Researcher: The site on this nucleotidyltransferase family protein from Coriobacteriaceae mixes exposed aromatic and aliphatic side chains with backbone polar groups and acidic patches. How does a 77-residue helical minibinder cover the greasy parts while satisfying the polar ones?

The target sequence: MESAQERSARIAEIARIATAACSAHPIVKKLYLFGSRARGDFRPDSDYDFYAVLDYSIKPLTAAYLAAIEALEAAFESHVDFVSGEVWPARDQTLKEEIERDKELVYDRDAQ

The starting binder: GLDEEMYERLKRRFERHPPNRPFSRKELKDIMREFRAYVRRRRGGGLSEDEEEELARQLFSILEYLMRQARRRARAQ

In silico complex, binder last:
């Protein structure tokens, strides 16, 4: 069973990796980890679930969006479930609850 | 509202898309072009910068949701 200290160290390591990946991608304002990797009940092959707050003023926007996702997948050597905006989290109660229950801030552009 | 209309149009397009393959840059650009044209027809004019940003916000959110649902379906099979 994971101790509180072990969990804190694991989340801090994920935050260091996420910060390195996101630092060159200003489209990402904030990134939160959720799901099994946040809770600690992940398997070695579990995806990383991220909720992102994005800066939609970045140009060219579509390229910036994809580059940020690619950077995260490369850094974690894993598929990334990327969730952004509020349209569908608000409409999907299960997803909304999962994010709110689990979320851990792992990157903040303004804190850099 | 517009987000519901966007959802239904994207859902029909997504039904032909492989469930575990992300959309390419070209596909996303094509989708954005389609939805700009759709919104222009409804409004009778072009989109402001704020409207472009809102369209992108809605589009990314809907696409992410549809991909997540498709992956859940694939894992359940």
């Amino acid at each position: 069973m994971e101790s509180a200290q072990e969990r804190s160290a694991r989340i801090a390591e994920i935050a260091r990796i996420a910060t390195a990946a996101c630092s060159a991608h200003p489209i990402v304002k904030k990134l939160y980890l959720f799901g099994s990797r946040a809770r600690g009940d992940f398997r070695p092959d579990s995806d990383y679930d991220f909720y992102a707050v994005l800066d939609y003023s970045i140009k060219p926007l579509t390229a910036a969006y994809l580059a940020a996702i690619e950077a995260l997948e490369a850094a974690f050597e894993s598929h990334v479930d990327f969730v952004s905006g509020e349209v569908w989290p608000a409409r999907d109660q299960t997803l909304k609850e999962e994010i709110e229950r689990d979320k851990e801030l792992v990157y903040d552009r303004d804190a850099q | 509202g517009l987000d519901e209309e966007m959802y239904e149009r994207l859902k029909r397009r997504f039904e032909r898309h492989p469930p575990n393959r992300p959309f390419s840059r070209k596909e996303l650009k094509d989708i954005m072009r389609e939805f700009r044209a759709y919104v222009r027809r409804r409004r009778g004019g072009g989109l402001s910068e704020d409207e472009e940003e809102e369209l992108a916000r809605q589009l990314f959110s809907i696409l992410e949701y549809l991909m997540r649902q498709a992956r859940r379906r694939a894992r359940a099979q």

Modeller: All structures here, and all verdicts on whether binding rises, falls or holds, are computed rather than measured. Initially, the binder's third helix lays Phe60 against target Tyr56, Leu61 and Tyr65, and Glu64 along the target strand from Phe82 to Ser84. Its second helix meets the target helix carrying Thr62 and Leu66, and its first reaches target Trp88. Both chains have a Tyr65, so I always mark target residues as such; the rest are the binder's.

Researcher: What does Glu4Tyr+Ser24Ile+Glu64Leu do to the starting design?

Modeller: Predicted binding is essentially unchanged, so the start remains the incumbent. Leu64 gives up glutamate's hydrogen bonds to target Tyr65 and Ser84, resting instead against target Tyr65 and Phe82. Tyr4 trades a salt bridge to target Arg91 for contact with target Trp88, while loop residue 24 stays peripheral. New nonpolar contact may offset the lost polar bonds.

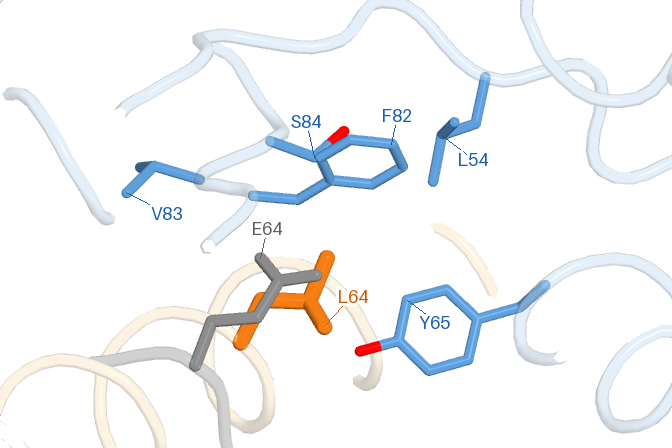
Glu64Leu beside target Tyr65, Phe82 and Ser84, with the old side chain gray, the new one orange and target residues blue. Here and below, any dashes link polar atoms that lie close in one sampled model; some don't hold up in repeat predictions, and the text doesn't count them.

Researcher: And Arg33Asp, in the second helix?

Modeller: Predicted binding is improved, and this design becomes the incumbent. Arg33 has no lasting target contact, and Asp33 only grazes target Thr62. Elsewhere, Phe60 reaches target Leu54 and Gln69 loses its hydrogen bond to target Asp92. Direct contacts explain little; removing a positive charge from an arginine-rich helix may help it settle.

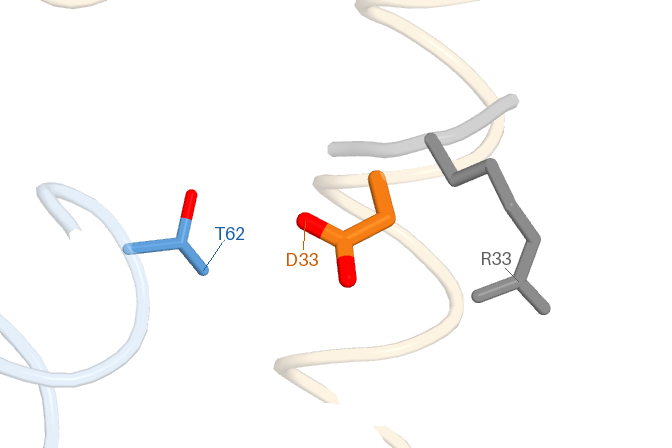
Arg33Asp near target Thr62, with the old binder superimposed on the new pose.

Researcher: With Asp33 in place, what about Tyr7Ser+Arg57Tyr+Arg71Ile?

Modeller: Predicted binding is greatly reduced, and no reliable pose emerges. In the incumbent, Tyr7 lies against target Trp88, Arg57 against target Tyr56, and Arg71 pairs with target Asp47. The mutations disturb separate parts of the interface at once, so this design alone cannot apportion the loss.

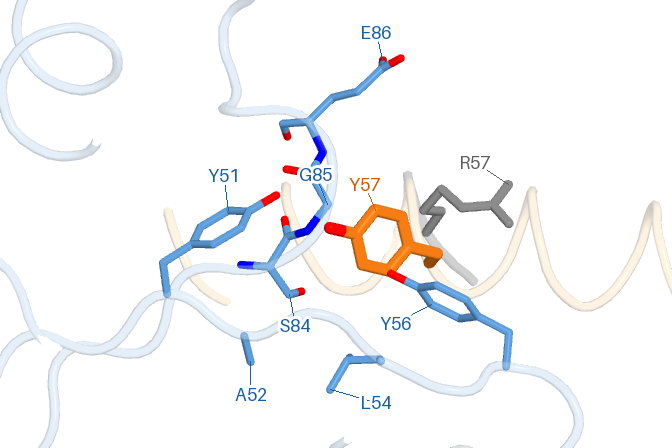
Arg57Tyr near target Tyr56, Gly85 and Glu86, with the variant overlaid on the incumbent's pose.

Researcher: How does Tyr7Glu+Lys29Val+Arg57Asn compare?

Modeller: It underperforms the incumbent in silico. Glu7 leaves target Trp88 for a salt bridge with target Arg91, Val29 touches target Ala63 instead of Thr62, and Asn57 hydrogen-bonds to target Tyr56 where arginine packed. Ile62 also loses target Trp88. Perhaps exposed polar bonds repay too little for uncovering that ring.

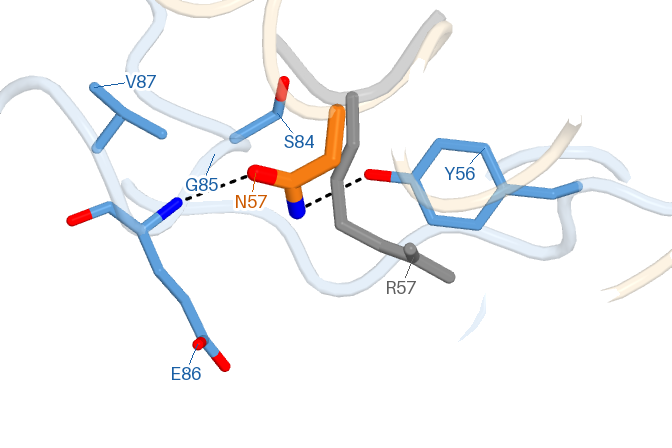
Arg57Asn beside target Tyr56 and Glu86.

Researcher: What happens with Ile62Leu, a swap of isomers?

Modeller: Predicted binding is reduced. Either residue sits against target Trp88 from the third helix, though Arg57 now meets target Gly85 and Phe60 loses target Leu54. The contacts give no clear cause; moving the branch point may alter how the helix seats.

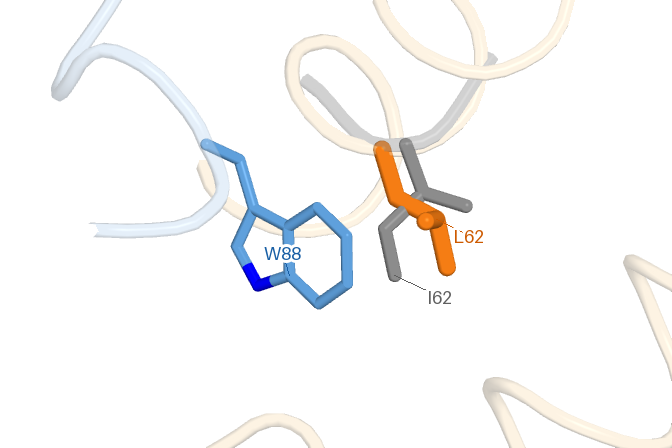
Ile62Leu next to target Trp88.

Researcher: And Ser61Tyr+Ile62Val+Tyr65Val, along that helix?

Modeller: That design underperforms in silico. Tyr61 reaches target Val87, Trp88 and Asp92, but forfeits serine's hydrogen bonds to the backbone of target Ser84 and Glu86. Both valines lose the contact their predecessors made with target Trp88. One new ring apparently cannot replace the backbone bonds and the surrounding packing together.

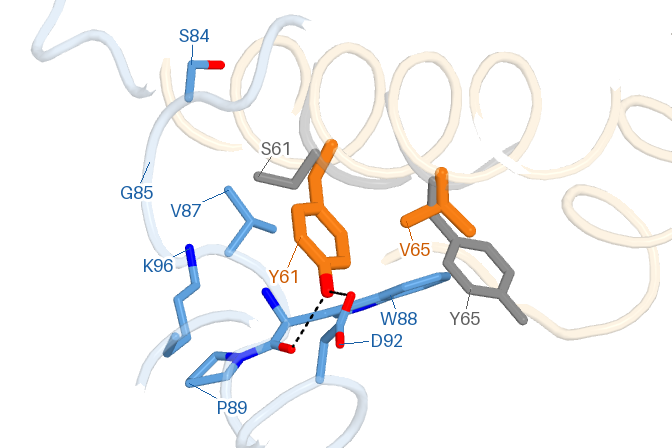
Ser61Tyr and Tyr65Val around target Ser84, Trp88 and Asp92.

Researcher: What does Arg68Tyr give?

Modeller: Reduced predicted binding. Arg68 lies against target Asp81; tyrosine keeps that contact, adds target Trp88 and Leu95, and hydrogen-bonds to target Glu98. The extra contacts do not explain the decline. A flexible cation may simply suit this acidic neighbourhood better.

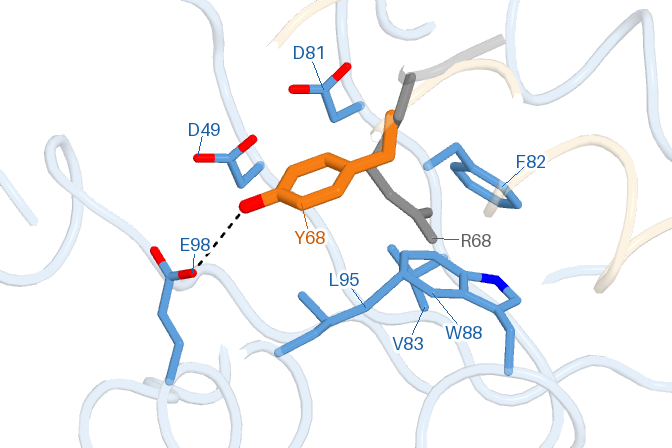
Arg68Tyr among target Asp81, Trp88, Leu95 and Glu98.

Researcher: How does Phe60Asp fare?

Modeller: It underperforms severely in silico, with no dependable placement on the target. Phe60 fills a hydrophobic patch formed by target Leu54, Tyr56, Leu61 and Tyr65. Aspartate is too short to cover it and costly to strip of water, which probably accounts for the loss.

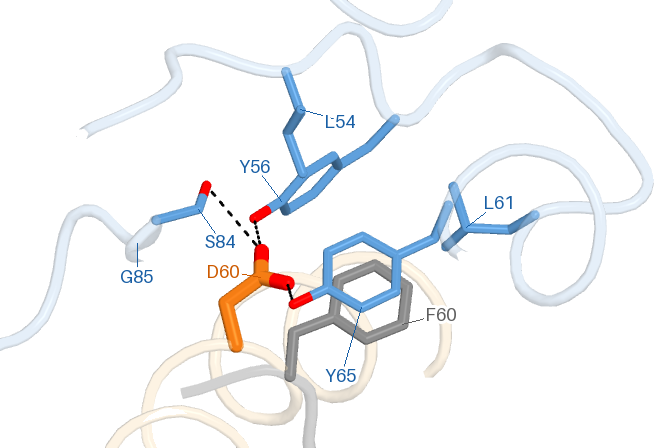
Phe60Asp with target Leu54, Tyr56, Leu61 and Tyr65.

Researcher: And Glu64Val?

Modeller: Predicted binding is sharply reduced. Valine touches target Tyr65 and Val83 but cannot hydrogen-bond to target Tyr65 or Ser84. The binder shifts, and Tyr7, Met32 and Glu53 lose contacts. Leucine was tolerated here alongside other mutations, so missing hydrogen bonds may be only part of the cause: valine is also shorter and less comfortable in a helix.

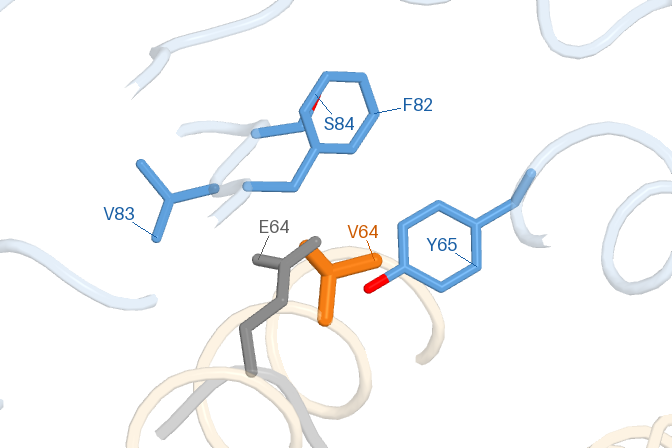
Glu64Val facing target Tyr65, Phe82, Val83 and Ser84.

Researcher: What about Leu28Phe, in the second helix?

Modeller: The design underperforms in silico. Leucine contacts target Leu66, and phenylalanine extends to target Thr62 and Tyr65. Meanwhile Met32 loses target Thr62 and Phe60 loses target Leu54, suggesting that the ring gains its place at its neighbours' expense.

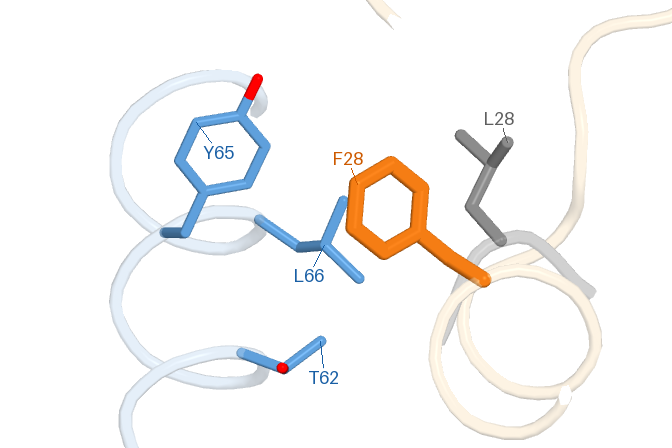
Leu28Phe against target Thr62, Tyr65 and Leu66.

Researcher: What does Arg57Tyr do on its own?

Modeller: Predicted binding is greatly reduced. Tyrosine keeps arginine's contact with target Tyr56, adds target Gly85 and Glu86, and hydrogen-bonds to the latter's backbone, while Tyr7 slips from target Trp88 to Arg91. These changes hardly explain so large a drop, though losing a cation near target Glu86 may matter. This mutation could account for much of the loss in Tyr7Ser+Arg57Tyr+Arg71Ile.

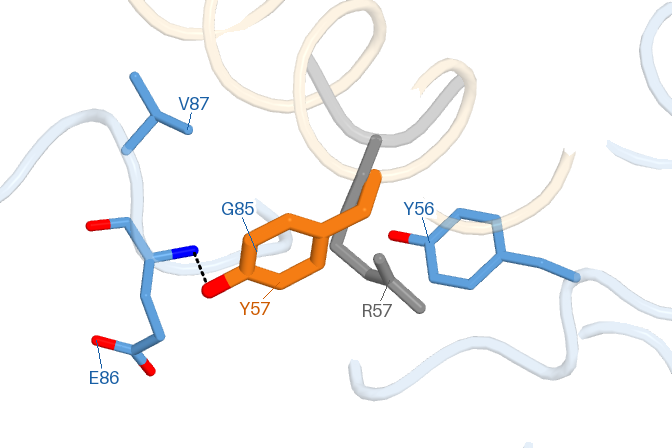
Arg57Tyr alongside target Tyr56, Gly85 and Glu86.

Researcher: And Arg57Gln+Phe60Trp+Arg71Tyr?

Modeller: It underperforms by a wide margin in silico and finds no trustworthy pose. It removes the arginines beside target Tyr56 and Asp47 and puts a larger ring into the hydrophobic patch. Crowding and lost charge are both plausible, but tryptophan cannot be singled out.

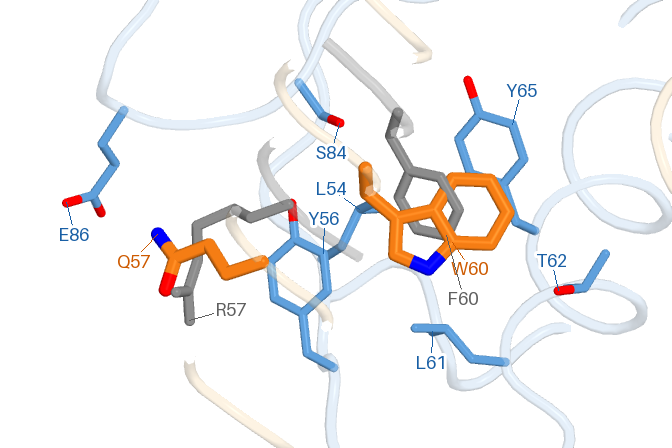
Phe60Trp and Arg57Gln near target Tyr56, Leu61, Tyr65 and Glu86.

Researcher: How about Phe60Val+Glu64Tyr+Arg75Tyr?

Modeller: Predicted binding is reduced substantially. Val60 retains only target Tyr65 from phenylalanine's patch. Tyr64 leaves the target strand for the helix bearing target Tyr65, Leu66 and Ile69. Tyr75 rests on target Asp47, without arginine's salt bridges to it and to target Asp45. Any of these could contribute.

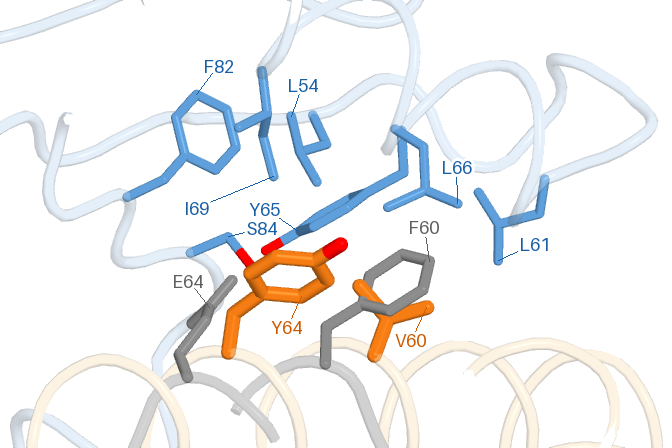
Glu64Tyr and Phe60Val amid target Leu61, Tyr65, Ile69 and Ser84.

Researcher: And Lys29Ile+Glu64Val+Arg75Phe?

Modeller: This design heavily underperforms in silico. Ile29 adds target Leu66 to lysine's contact with target Thr62, but Val64 again lacks glutamate's hydrogen bonds, and Phe75 merely brushes target Asp47 where arginine formed a salt bridge. Glu64Val causes a large decline alone, so the others' effects remain uncertain.

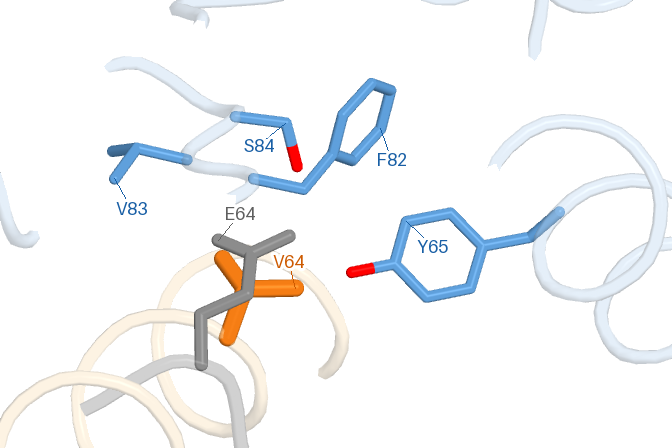
Glu64Val near target Tyr65, Val83 and Ser84.

Researcher: What comes of Met32Leu+Glu53Gln+Arg71His?

Modeller: It outperforms the incumbent in silico and replaces it, keeping Asp33. Leu32 preserves methionine's contacts with target Thr62, Tyr65 and Leu66, and Gln53 stays against target Tyr56. His71 still lies on target His79, with a hydrogen bond to target Asp47 replacing the salt bridge. Arg57 gains a salt bridge to target Glu86, though Phe60 loses target Leu54. Neutralising residue 53 may free Arg57 for that pairing, but no mutation can be credited individually.

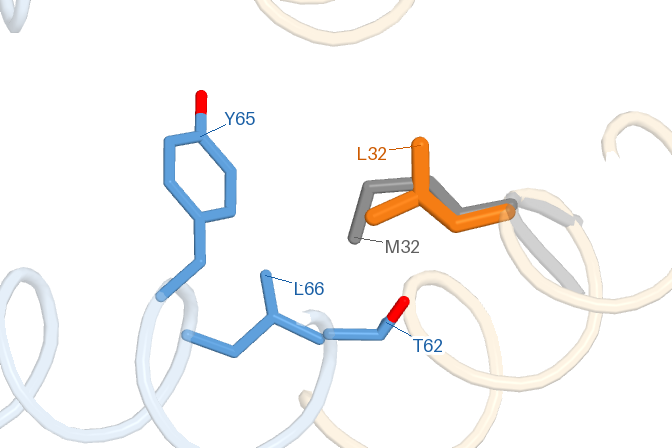
Met32Leu against target Thr62, Tyr65 and Leu66.

Researcher: From that incumbent, what does Leu28Lys+Glu52Arg+Ser61Ala do?

Modeller: Predicted binding is reduced. Lys28 keeps leucine's contact with target Leu66 but brings a charge to it. Arg52 approaches the like-charged target Lys59, where glutamate had no stable contact. Ala61 lacks the hydroxyl that bonded to the backbone of target Ser84 and Glu86, and Arg57 loses its salt bridge. Each change is a plausible cost.

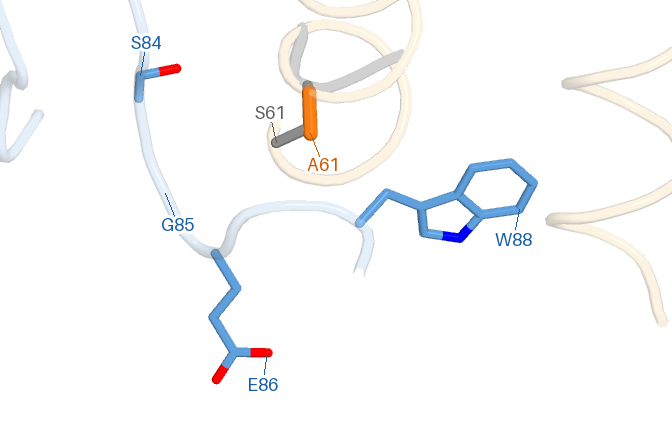
Ser61Ala beside target Ser84 and Glu86.

Researcher: And Asp3Glu+Leu28Met+Phe60Asp?

Modeller: It underperforms drastically in silico, yielding no credible pose. The mutations at Asp3, beside target Trp88, and Leu28, beside target Leu66, are chemically mild. Phe60Asp is the likely cause, since it had the same effect alone on the previous incumbent.

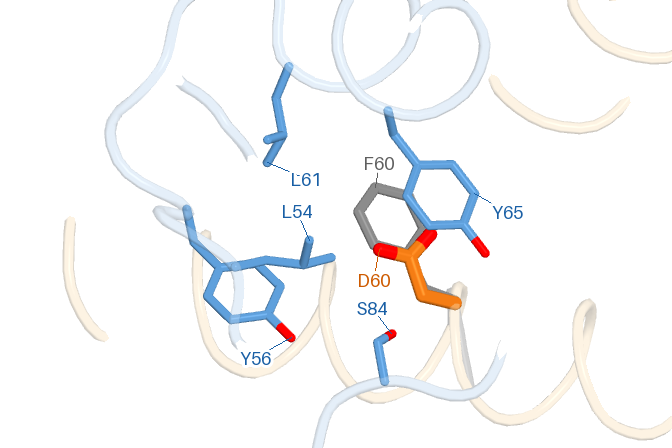
Phe60Asp near target Tyr56, Leu61 and Tyr65, with the variant superimposed on the incumbent's pose.

Researcher: What about Glu4Thr+Leu32Ala+Glu64Asp?

Modeller: Predicted binding is reduced. Thr4 hydrogen-bonds to target Arg91, where glutamate only skimmed target Trp88. Asp64 preserves the hydrogen bonds to target Tyr65 and Ser84, but Ala32 loses nearly all of leucine's packing against the target helix. That gap is a reasonable suspect, although the shorter acid may also tug the binder out of position.

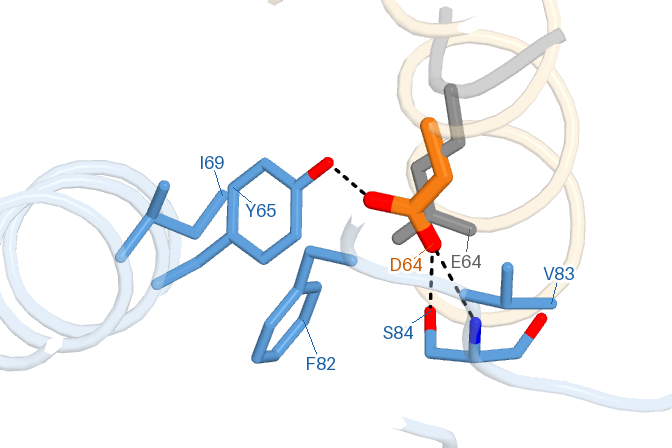
Glu64Asp with target Tyr65, Phe82, Val83 and Ser84.

Researcher: Which design is best overall?

Modeller: The incumbent carrying Met32Leu+Arg33Asp+Glu53Gln+Arg71His, whose predicted binding is greatly improved over the start. Its interface is modelled with confidence, and Asp33 and Arg36 both hydrogen-bond to target Thr62.

Its sequence: GLDEEMYERLKRRFERHPPNRPFSRKELKDILDEFRAYVRRRRGGGLSEDEEQELARQLFSILEYLMRQAHRRARAQ

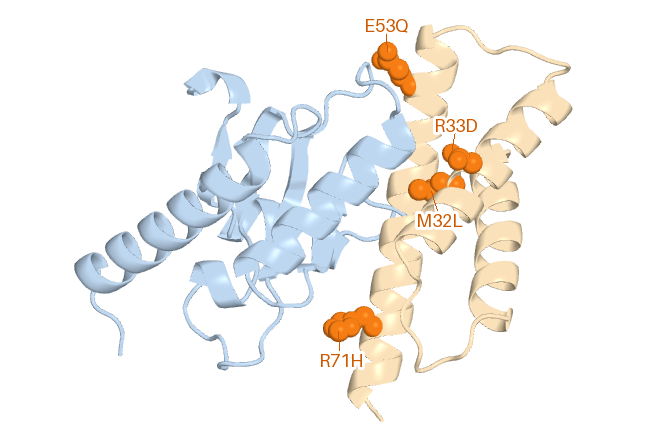
The final complex, with the target pale blue, the binder pale orange and side chains that differ from the start as orange spheres.

Researcher: So what does this target want from a binder?

Modeller: The predictions favor a core of Phe60 on target Tyr56, Leu61 and Tyr65, with Glu64 hydrogen-bonding to target Tyr65 and Ser84, and a small hydroxyl at 61 for the target backbone. They favor leucines at 28 and 32 against the target helix, and Tyr7, Ile62 and Tyr65 around target Trp88. Arginines at 57, 68 and 75 suit the target's acidic patches, while the best design has aspartate at 33 and neutral polar residues at 53 and 71. Support for several of these preferences comes only from combined mutations.

The predictions argue most strongly against aspartate at 60, valine at 64 and tyrosine at 57, and also against tyrosine at 68, phenylalanine at 28 and leucine at 62. Larger rings often touch more of this target yet reduce predicted binding, so the favored route is to preserve the core and adjust charge and shape around it.